# Swapping antibody residues against the Neisseria Smg homolog

An aspartate just past three consecutive prolines marked this site on the Smg homolog of Neisseria meningitidis serogroup B. The binder was an antibody Fv, numbered sequentially along each chain. All structures and changes in binding were computed, not measured.

Target: MTEVIAYLIEHFQDFDTCPPPEDLGMLLEEAGFDTMEIGNTLMMMEVLLNSSEFSAEPADSGALRVYSKEETDNLPQEVMGLMQYLIEEKAVSCEQREIIIHALMHIPGDEITVDTAKVLTLLLLWANKSELPVLVGDELMSALLLDNKPTMN

Starting Fv: VH: QVQLVQSGAEVKKPGASVKVSCKASGYNITKFALNWMRQAPGQGLEWMGWIYPTVDFATYADKFQGRVTFTLDTSISTAYMELSRLRSDDTAVYYCAREGIRTGWITVIDIWGQGTLVTVSS VL: DVVMTQSPLSLPVTLGQPASISCRSSQSFLSEVELRRRHWYLQKPGQSPQLLIYEVSNRASGVPDRFSGSGSGTDFTLKISRVEAEDVGVYYCMQKYGSTYTFGQGTKLEIK

Here is the predicted structure of the unmutated complex.
Amino acid sequence: MTEVIAYLIEHFQDFDTCPPPEDLGMLLEEAGFDTMEIGNTLMMMEVLLNSSEFSAEPADSGALRVYSKEETDNLPQEVMGLMQYLIEEKAVSCEQREIIIHALMHIPGDEITVDTAKVLTLLLLWANKSELPVLVGDELMSALLLDNKPTMN
Amino acid sequence: QVQLVQSGAEVKKPGASVKVSCKASGYNITKFALNWMRQAPGQGLEWMGWIYPTVDFATYADKFQGRVTFTLDTSISTAYMELSRLRSDDTAVYYCAREGIRTGWITVIDIWGQGTLVTVSS
Amino acid sequence: DVVMTQSPLSLPVTLGQPASISCRSSQSFLSEVELRRRHWYLQKPGQSPQLLIYEVSNRASGVPDRFSGSGSGTDFTLKISRVEAEDVGVYYCMQKYGSTYTFGQGTKLEIK
């Protein structure tokens, strides 16, 4: 999933320039990605893009987010800390935070990590043409490095 | 005013190749898929394939696989379709068309070029 | 191989009367997404095709409200409530299945 998302961000400016799922799947197979990675990425893109159906909760831009028992049972504390950091840095809106949390809850709880949360945040921001503060952008982009080496932008 | 303007009519002999141009204006050619269709005289429309210009990735209908190539020159906002090893039954009007309407993951061909007549005769 | 079958292939209509064109996909079942990837195009005499109806029932910009579209199972239908002289041409249904497009044979609409 991470390698596919890195490819998308590199080659497409945003969601509006990205092919539909069937066409994108063919393109990604030609680029050499594994079928499972492709399927997982397309599923996450679908969840992120359809999250407007789940944003019925009142927006409260000024308060700390209160997490449910189900969320605290599945989300690591460092992931919840990342969400708060992104809000404080104004890198995401409260609506975008809820979309990211919703997408994370589709991942098996033992696979939810800070790096996964950073990668999904990048995917959402890329899809919406969102601008980032430079230091926040560098922090999120570090999760896309294949071998964790700072040799790429 | 989005426009696709195609090259003029061509007459070719069997076994030759033809390259049809499609120049985009009023939008960024790299933002949308471009499709190619043809229509033989008195016949219906036939899809030949599409190209995503951003990544220079193309897919061809099975019938044309191995004979058709789609290319792009973004510096002049122009796409090309080249059909090789021409036969008399390749005589048709060739169209380029933009896939410009988007509803979530569904995209729709909305704008067509004026067509290019290619005649293949001995 | 997907085949789109239009009916009728020739449609002579009296000016001001309604017209109906149907299209059927050769697939026995279509998913909800595949059902939405069905469209109608009009090719007027001497012109290139133009988008008329997209996603079964949505009129393209500038298309008069006398044109409407609907679907039932693997069939979908274009209706013209009152045919005008400018409606003359060949109507094509089209479906995207997977990554490929397939057109119907076309229906030639003429004024009697």

Each trial was built on and compared with the template, the best design so far.

## Trial 1: heavy-chain K to D at position 31, E to R at 99

K31 had rested against target T17, while E99 sat near the like-charged target D23. The pair came out behind in the prediction. No reliable pose emerged to explain why a seemingly sensible charge reversal brought no net gain.

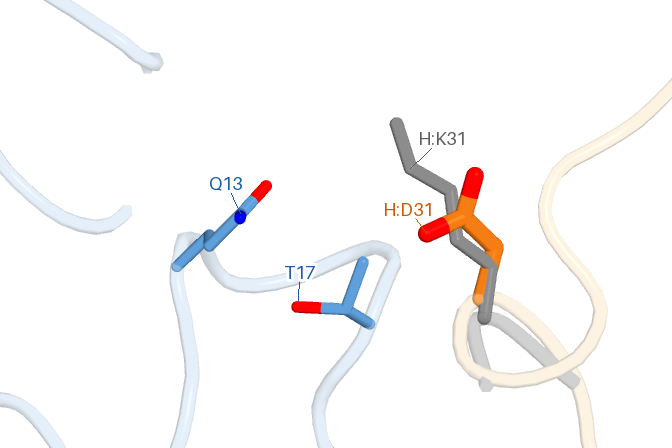
Heavy-chain K (gray) to D (orange) at position 31, with target Q13 and T17 in blue. Only one of the repeated predictions is pictured each time, with dashes for its possible hydrogen bonds; the discussion ignores those that don't recur across predictions.

## Trial 2: heavy-chain K to D at position 31, F to V at 57, E to R at 99

The same pair returned with a swap of F57, which had covered target M26, L27 and E30. The variant ranked lower. Its placement was uncertain, and the valine's share could not be separated.

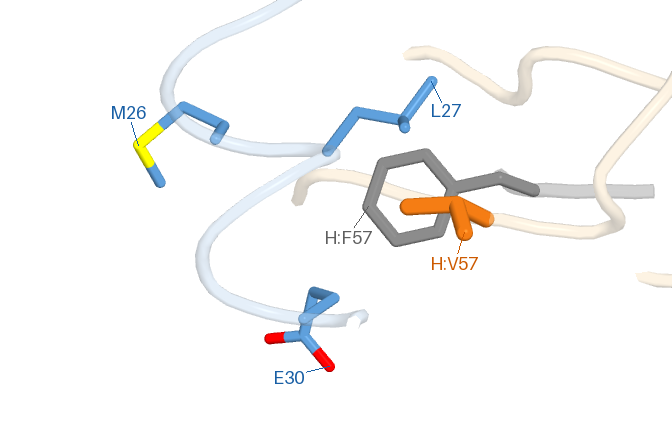
Heavy-chain F to V at position 57, beside target M26, L27 and E30.

## Trial 3: heavy-chain K to D at position 31, E to R at 99, I to V at 106

Here the pair's companion was I106, which had no steady target contact. The combination was predicted to destabilize the complex. Contacts were unresolved, but the recurring charge swaps were the likeliest cause.

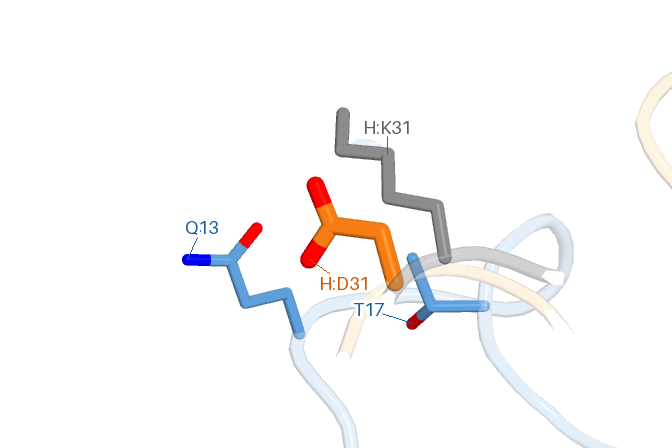
Heavy-chain K to D at position 31, near target Q13 and T17.

## Trial 4: heavy-chain T to S at position 59, R to T at 102

T59 had touched target M26, and R102 had hydrogen-bonded to the backbone of target C18. This design ranked lower and could not be placed reliably. Threonine was perhaps too short to reach that backbone.

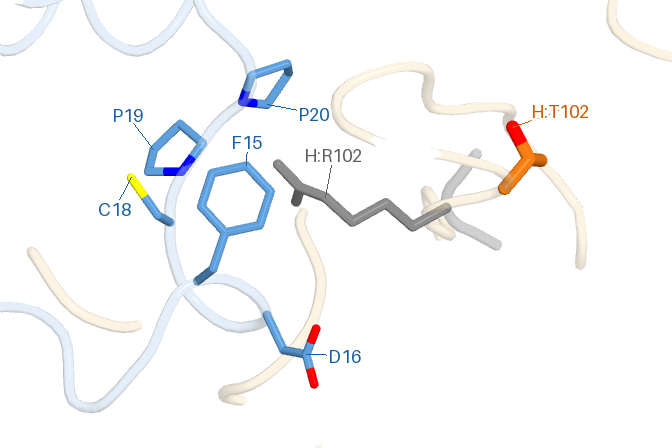
Heavy-chain R to T at position 102, near target F15, D16 and C18.

## Trial 5: heavy-chain W to S at position 105, light-chain Y to L at 97

W105 had lain against target F15, P19, P20, P21, M45 and L49 and hydrogen-bonded to E46. Light-chain Y97 had no steady contact. The prediction came out about level, and the template stayed. S105 touched only target P21 and L97 found no partner, so the contacts did not explain this tolerance.

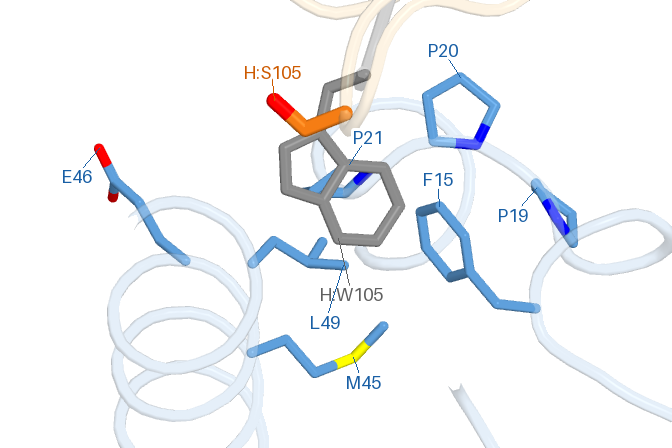
Heavy-chain W to S at position 105, among target F15, P21, M45 and E46.

## Trial 6: heavy-chain W to Y at position 50, light-chain K to Y at 96

Both residues had met target D23, W50 through packing and K96 through a salt bridge. The swaps were predicted to destabilize the complex. With no dependable pose, lost charge pairing was only a plausible explanation.

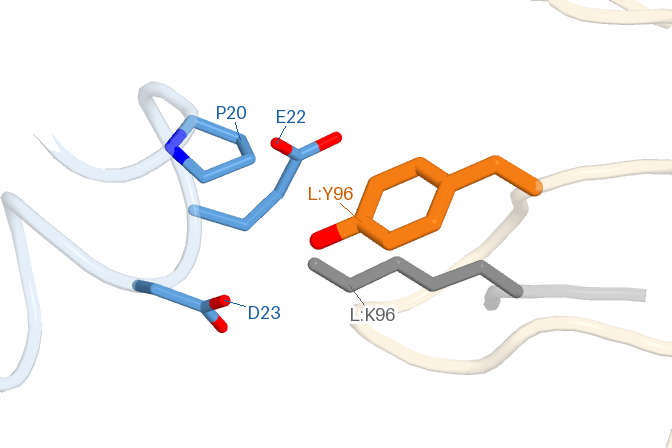
Light-chain K to Y at position 96, beside target E22 and D23.

## Trial 7: heavy-chain F to H at position 57, W to I at 105

F57 had contacted target M26, L27 and E30, and W105 the patch around the prolines. The variant came out behind in the prediction, its pose unsettled. Polar histidine may have suited the target's methionine and leucine poorly, though neither swap was isolated.

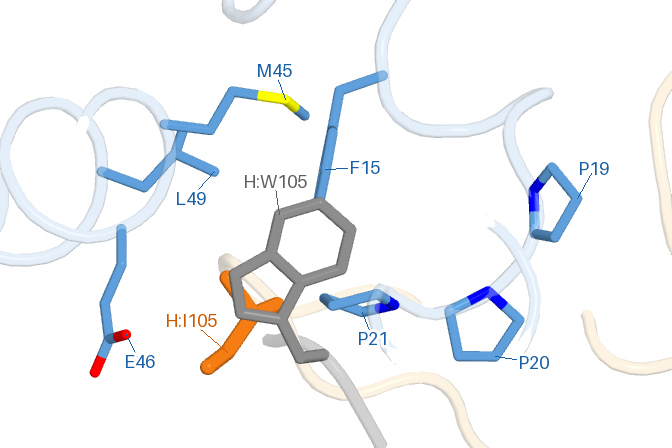
Heavy-chain W to I at position 105, among target F15, P21, M45 and L49.

## Trial 8: heavy-chain T to V at position 59, light-chain G to S at 98

T59 had leaned on target M26, while G98 only grazed target E22 and D23. The ranking was essentially unchanged, so neither swap was kept. V59 still met M26, S98 made no steady contact, and heavy-chain W105 lost its packing with target P19 and its hydrogen bond to E46.

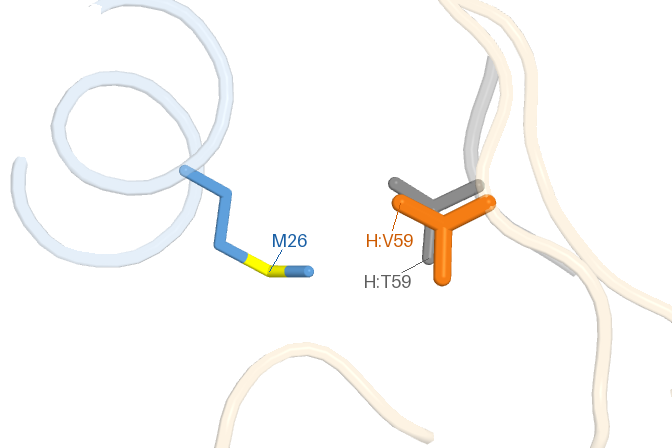
Heavy-chain T to V at position 59, beside target M26.

## Trial 9: heavy-chain Y to N at position 52, V to T at 55

Y52 had pressed against target P19 and D23, and V55 against target H11, F12 and L27. The design ranked lower. No trustworthy pose resulted, but the more polar replacements probably weakened hydrophobic packing.

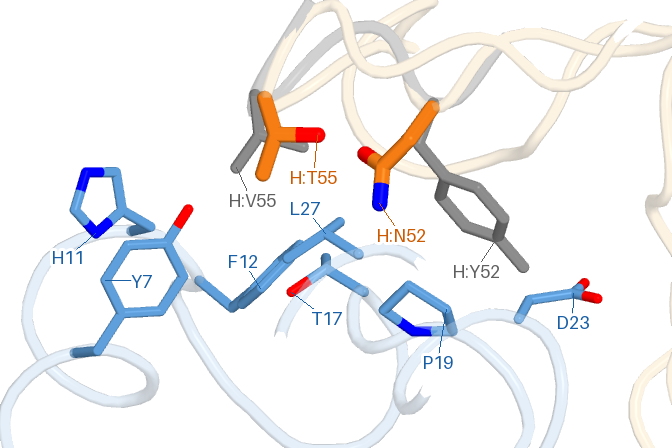
Heavy-chain Y to N at position 52 and V to T at 55, overlaid on the template's pose near target F12, P19, D23 and L27.

## Trial 10: heavy-chain R to K at position 102, T to G at 107

R102 had bonded to the backbone of target C18, and T107 had touched target P20. The pair came out behind in the prediction, with unresolved contacts. Lysine kept the charge, so arginine's bonding geometry or threonine's packing may have mattered.

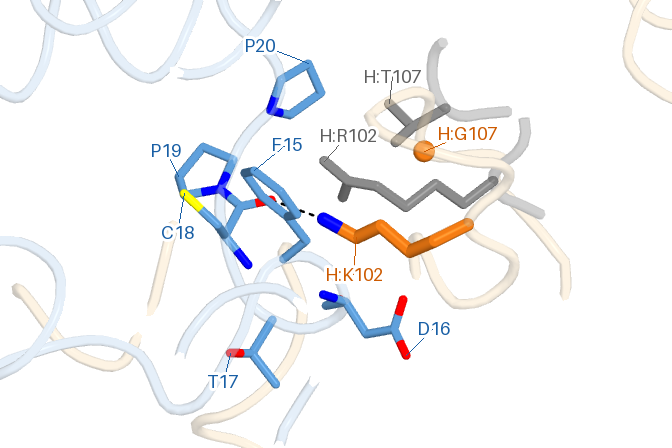
Heavy-chain R to K at position 102 and T to G at 107, near target C18 and P20.

## Trial 11: heavy-chain F to L at position 32, I to V at 106, T to Y at 107

Only T107 had made a steady contact, with target P20. The trio was predicted to destabilize the complex. The pose was uncertain, though tyrosine might have crowded the proline.

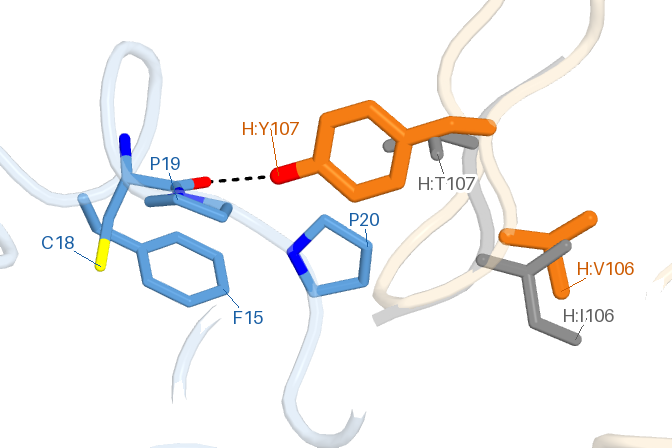
Heavy-chain I to V at position 106 and T to Y at 107, near target P19 and P20.

## Trial 12: heavy-chain K to D at position 31, I to L at 101, I to V at 106

K31 had touched target T17, while neither isoleucine steadily engaged the target. This design ranked far higher and became the template.

D31 still met T17, and L101 and V106 had no steady partners. Elsewhere, heavy-chain W105 gained target L42 and a hydrogen bond to the P19 backbone, giving up its P19 packing and E46 bond. Light-chain K96 gained packing with target E22, and heavy-chain T59 left target M26.

The swaps may have reseated the third heavy-chain loop, though none earned individual credit. Compared with trial 3, keeping E99, adding L101 or both apparently made the difference.

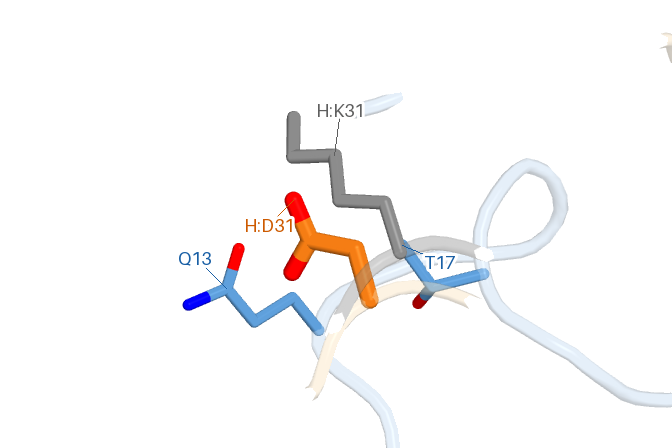
Heavy-chain K to D at position 31, beside target Q13 and T17.

## Trial 13: heavy-chain Y to M at position 52, W to L at 105

Y52 had contacted target P19 and L27 and hydrogen-bonded to D23. W105 had spanned target F15, P20, P21, L42, M45, E46 and L49. The variant ranked far lower and lacked a reliable pose. Losing both rings and their hydrogen bonds was a likely cause.

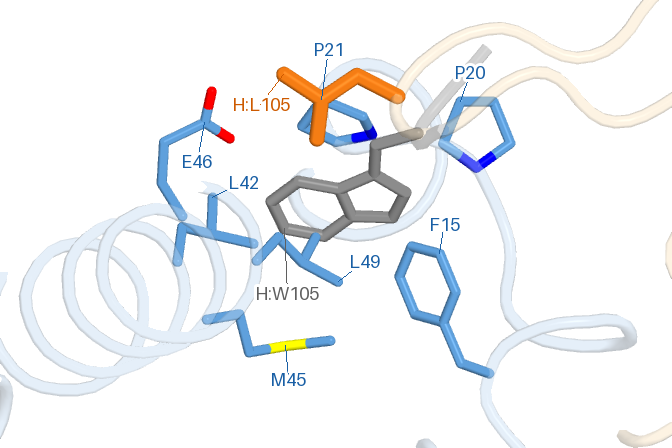
Heavy-chain W to L at position 105, overlaid on the template's pose near target F15, L42 and M45.

## Trial 14: heavy-chain Y to M at position 52, F to W at 57, light-chain S to R at 99

Y52 and S99 had both hydrogen-bonded to target D23, S99 also to the E22 backbone, and F57 had covered target M26, L27 and E30. The set came out far behind in the prediction. Contacts were unclear, but lost bonds or added bulk could have been responsible.

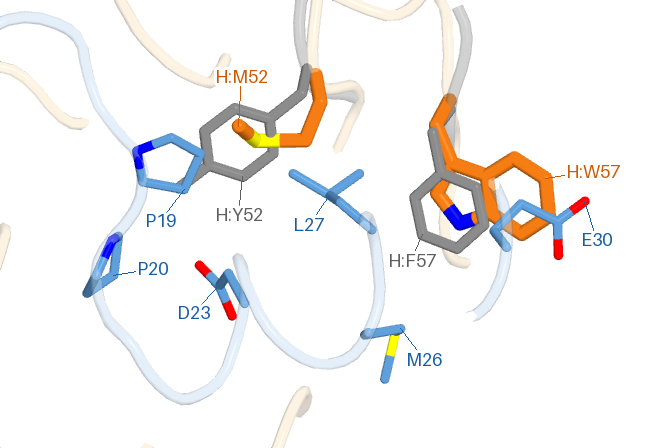
Heavy-chain Y to M at position 52 and F to W at 57, overlaid on the template's pose near target D23, M26 and L27.

## Trial 15: heavy-chain T to A at position 54, F to V at 57

T54 had just brushed target H11 and F12, while F57 lay over target M26, L27 and E30. The swaps were predicted to stabilize the complex and entered the template. A54 nestled against F12, V57 kept L27 and E30, and heavy-chain W50 gained L27. Smaller side chains perhaps let the loop sit closer, a benefit that trial 2's charge swaps could have masked.

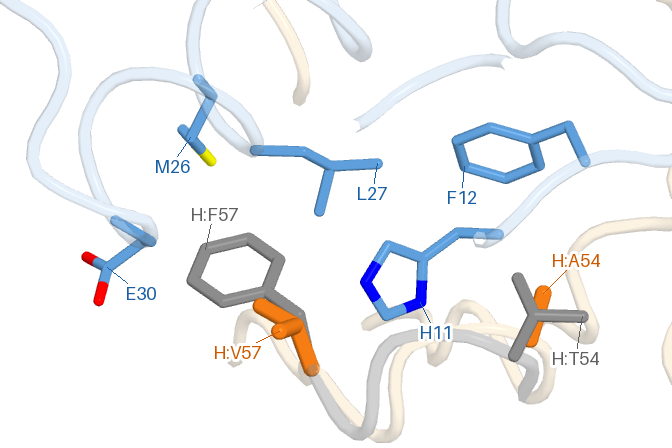
Heavy-chain T to A at position 54 and F to V at 57, beside target F12, L27 and E30.

## Trial 16: heavy-chain A to Y at position 54, W to F at 105

A54 had touched target F12, and W105 had covered its largely hydrophobic patch while bonding to the target P19 backbone. The design ranked far lower, without a dependable pose. Tyrosine may have been too bulky, and phenylalanine could not donate that bond.

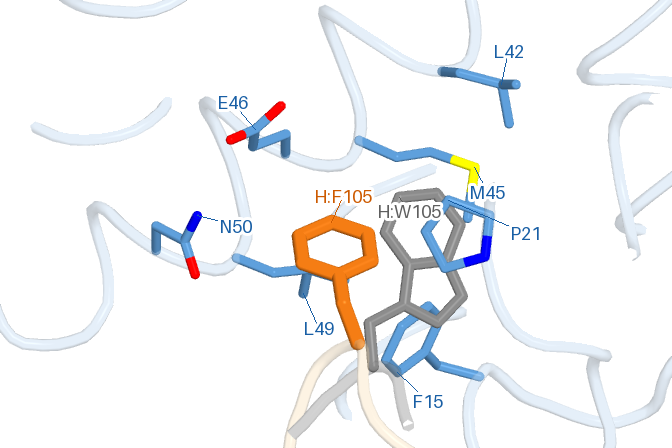
Heavy-chain W to F at position 105, among target F15, P21, L42 and M45.

## The final design and what the predictions favored

The trial 15 design was best overall, ranking far higher than the start, with a moderately confident predicted interface. It carried heavy-chain D31, A54, V57, L101 and V106.

Final Fv: VH: QVQLVQSGAEVKKPGASVKVSCKASGYNITDFALNWMRQAPGQGLEWMGWIYPAVDVATYADKFQGRVTFTLDTSISTAYMELSRLRSDDTAVYYCAREGLRTGWVTVIDIWGQGTLVTVSS VL: DVVMTQSPLSLPVTLGQPASISCRSSQSFLSEVELRRRHWYLQKPGQSPQLLIYEVSNRASGVPDRFSGSGSGTDFTLKISRVEAEDVGVYYCMQKYGSTYTFGQGTKLEIK

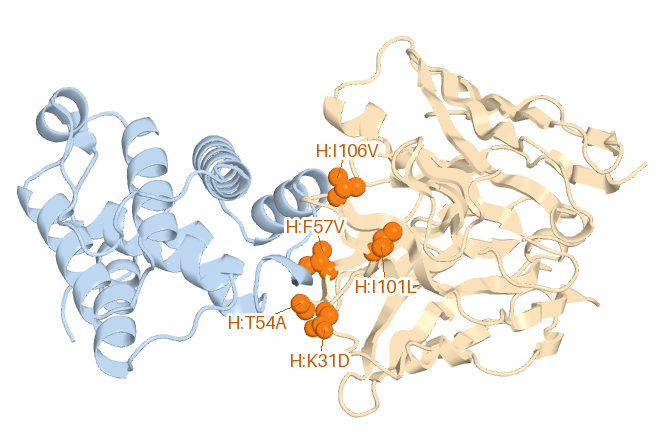
The final complex, with the target pale blue, the binder pale orange and changed side chains as orange spheres.

The predictions favored meeting target E22 and D23 with positive charges and hydrogen-bond donors: light-chain R37, K96 and S99, plus heavy-chain Y52. Around target F12 and L27, they favored heavy-chain aromatics at 50 and 52 beside small nonpolar residues at 54, 55 and 57. Near the prolines, heavy-chain R102 and W105 bonded to target backbone and T107 supplied compact packing, although serine at 105 was tolerated in one early variant.

They disfavored combinations that put arginine at heavy-chain 99, removed partners of target D23, or placed tyrosine at heavy-chain 54 or 107. Because swaps always came in groups, these position-by-position preferences remained inferences.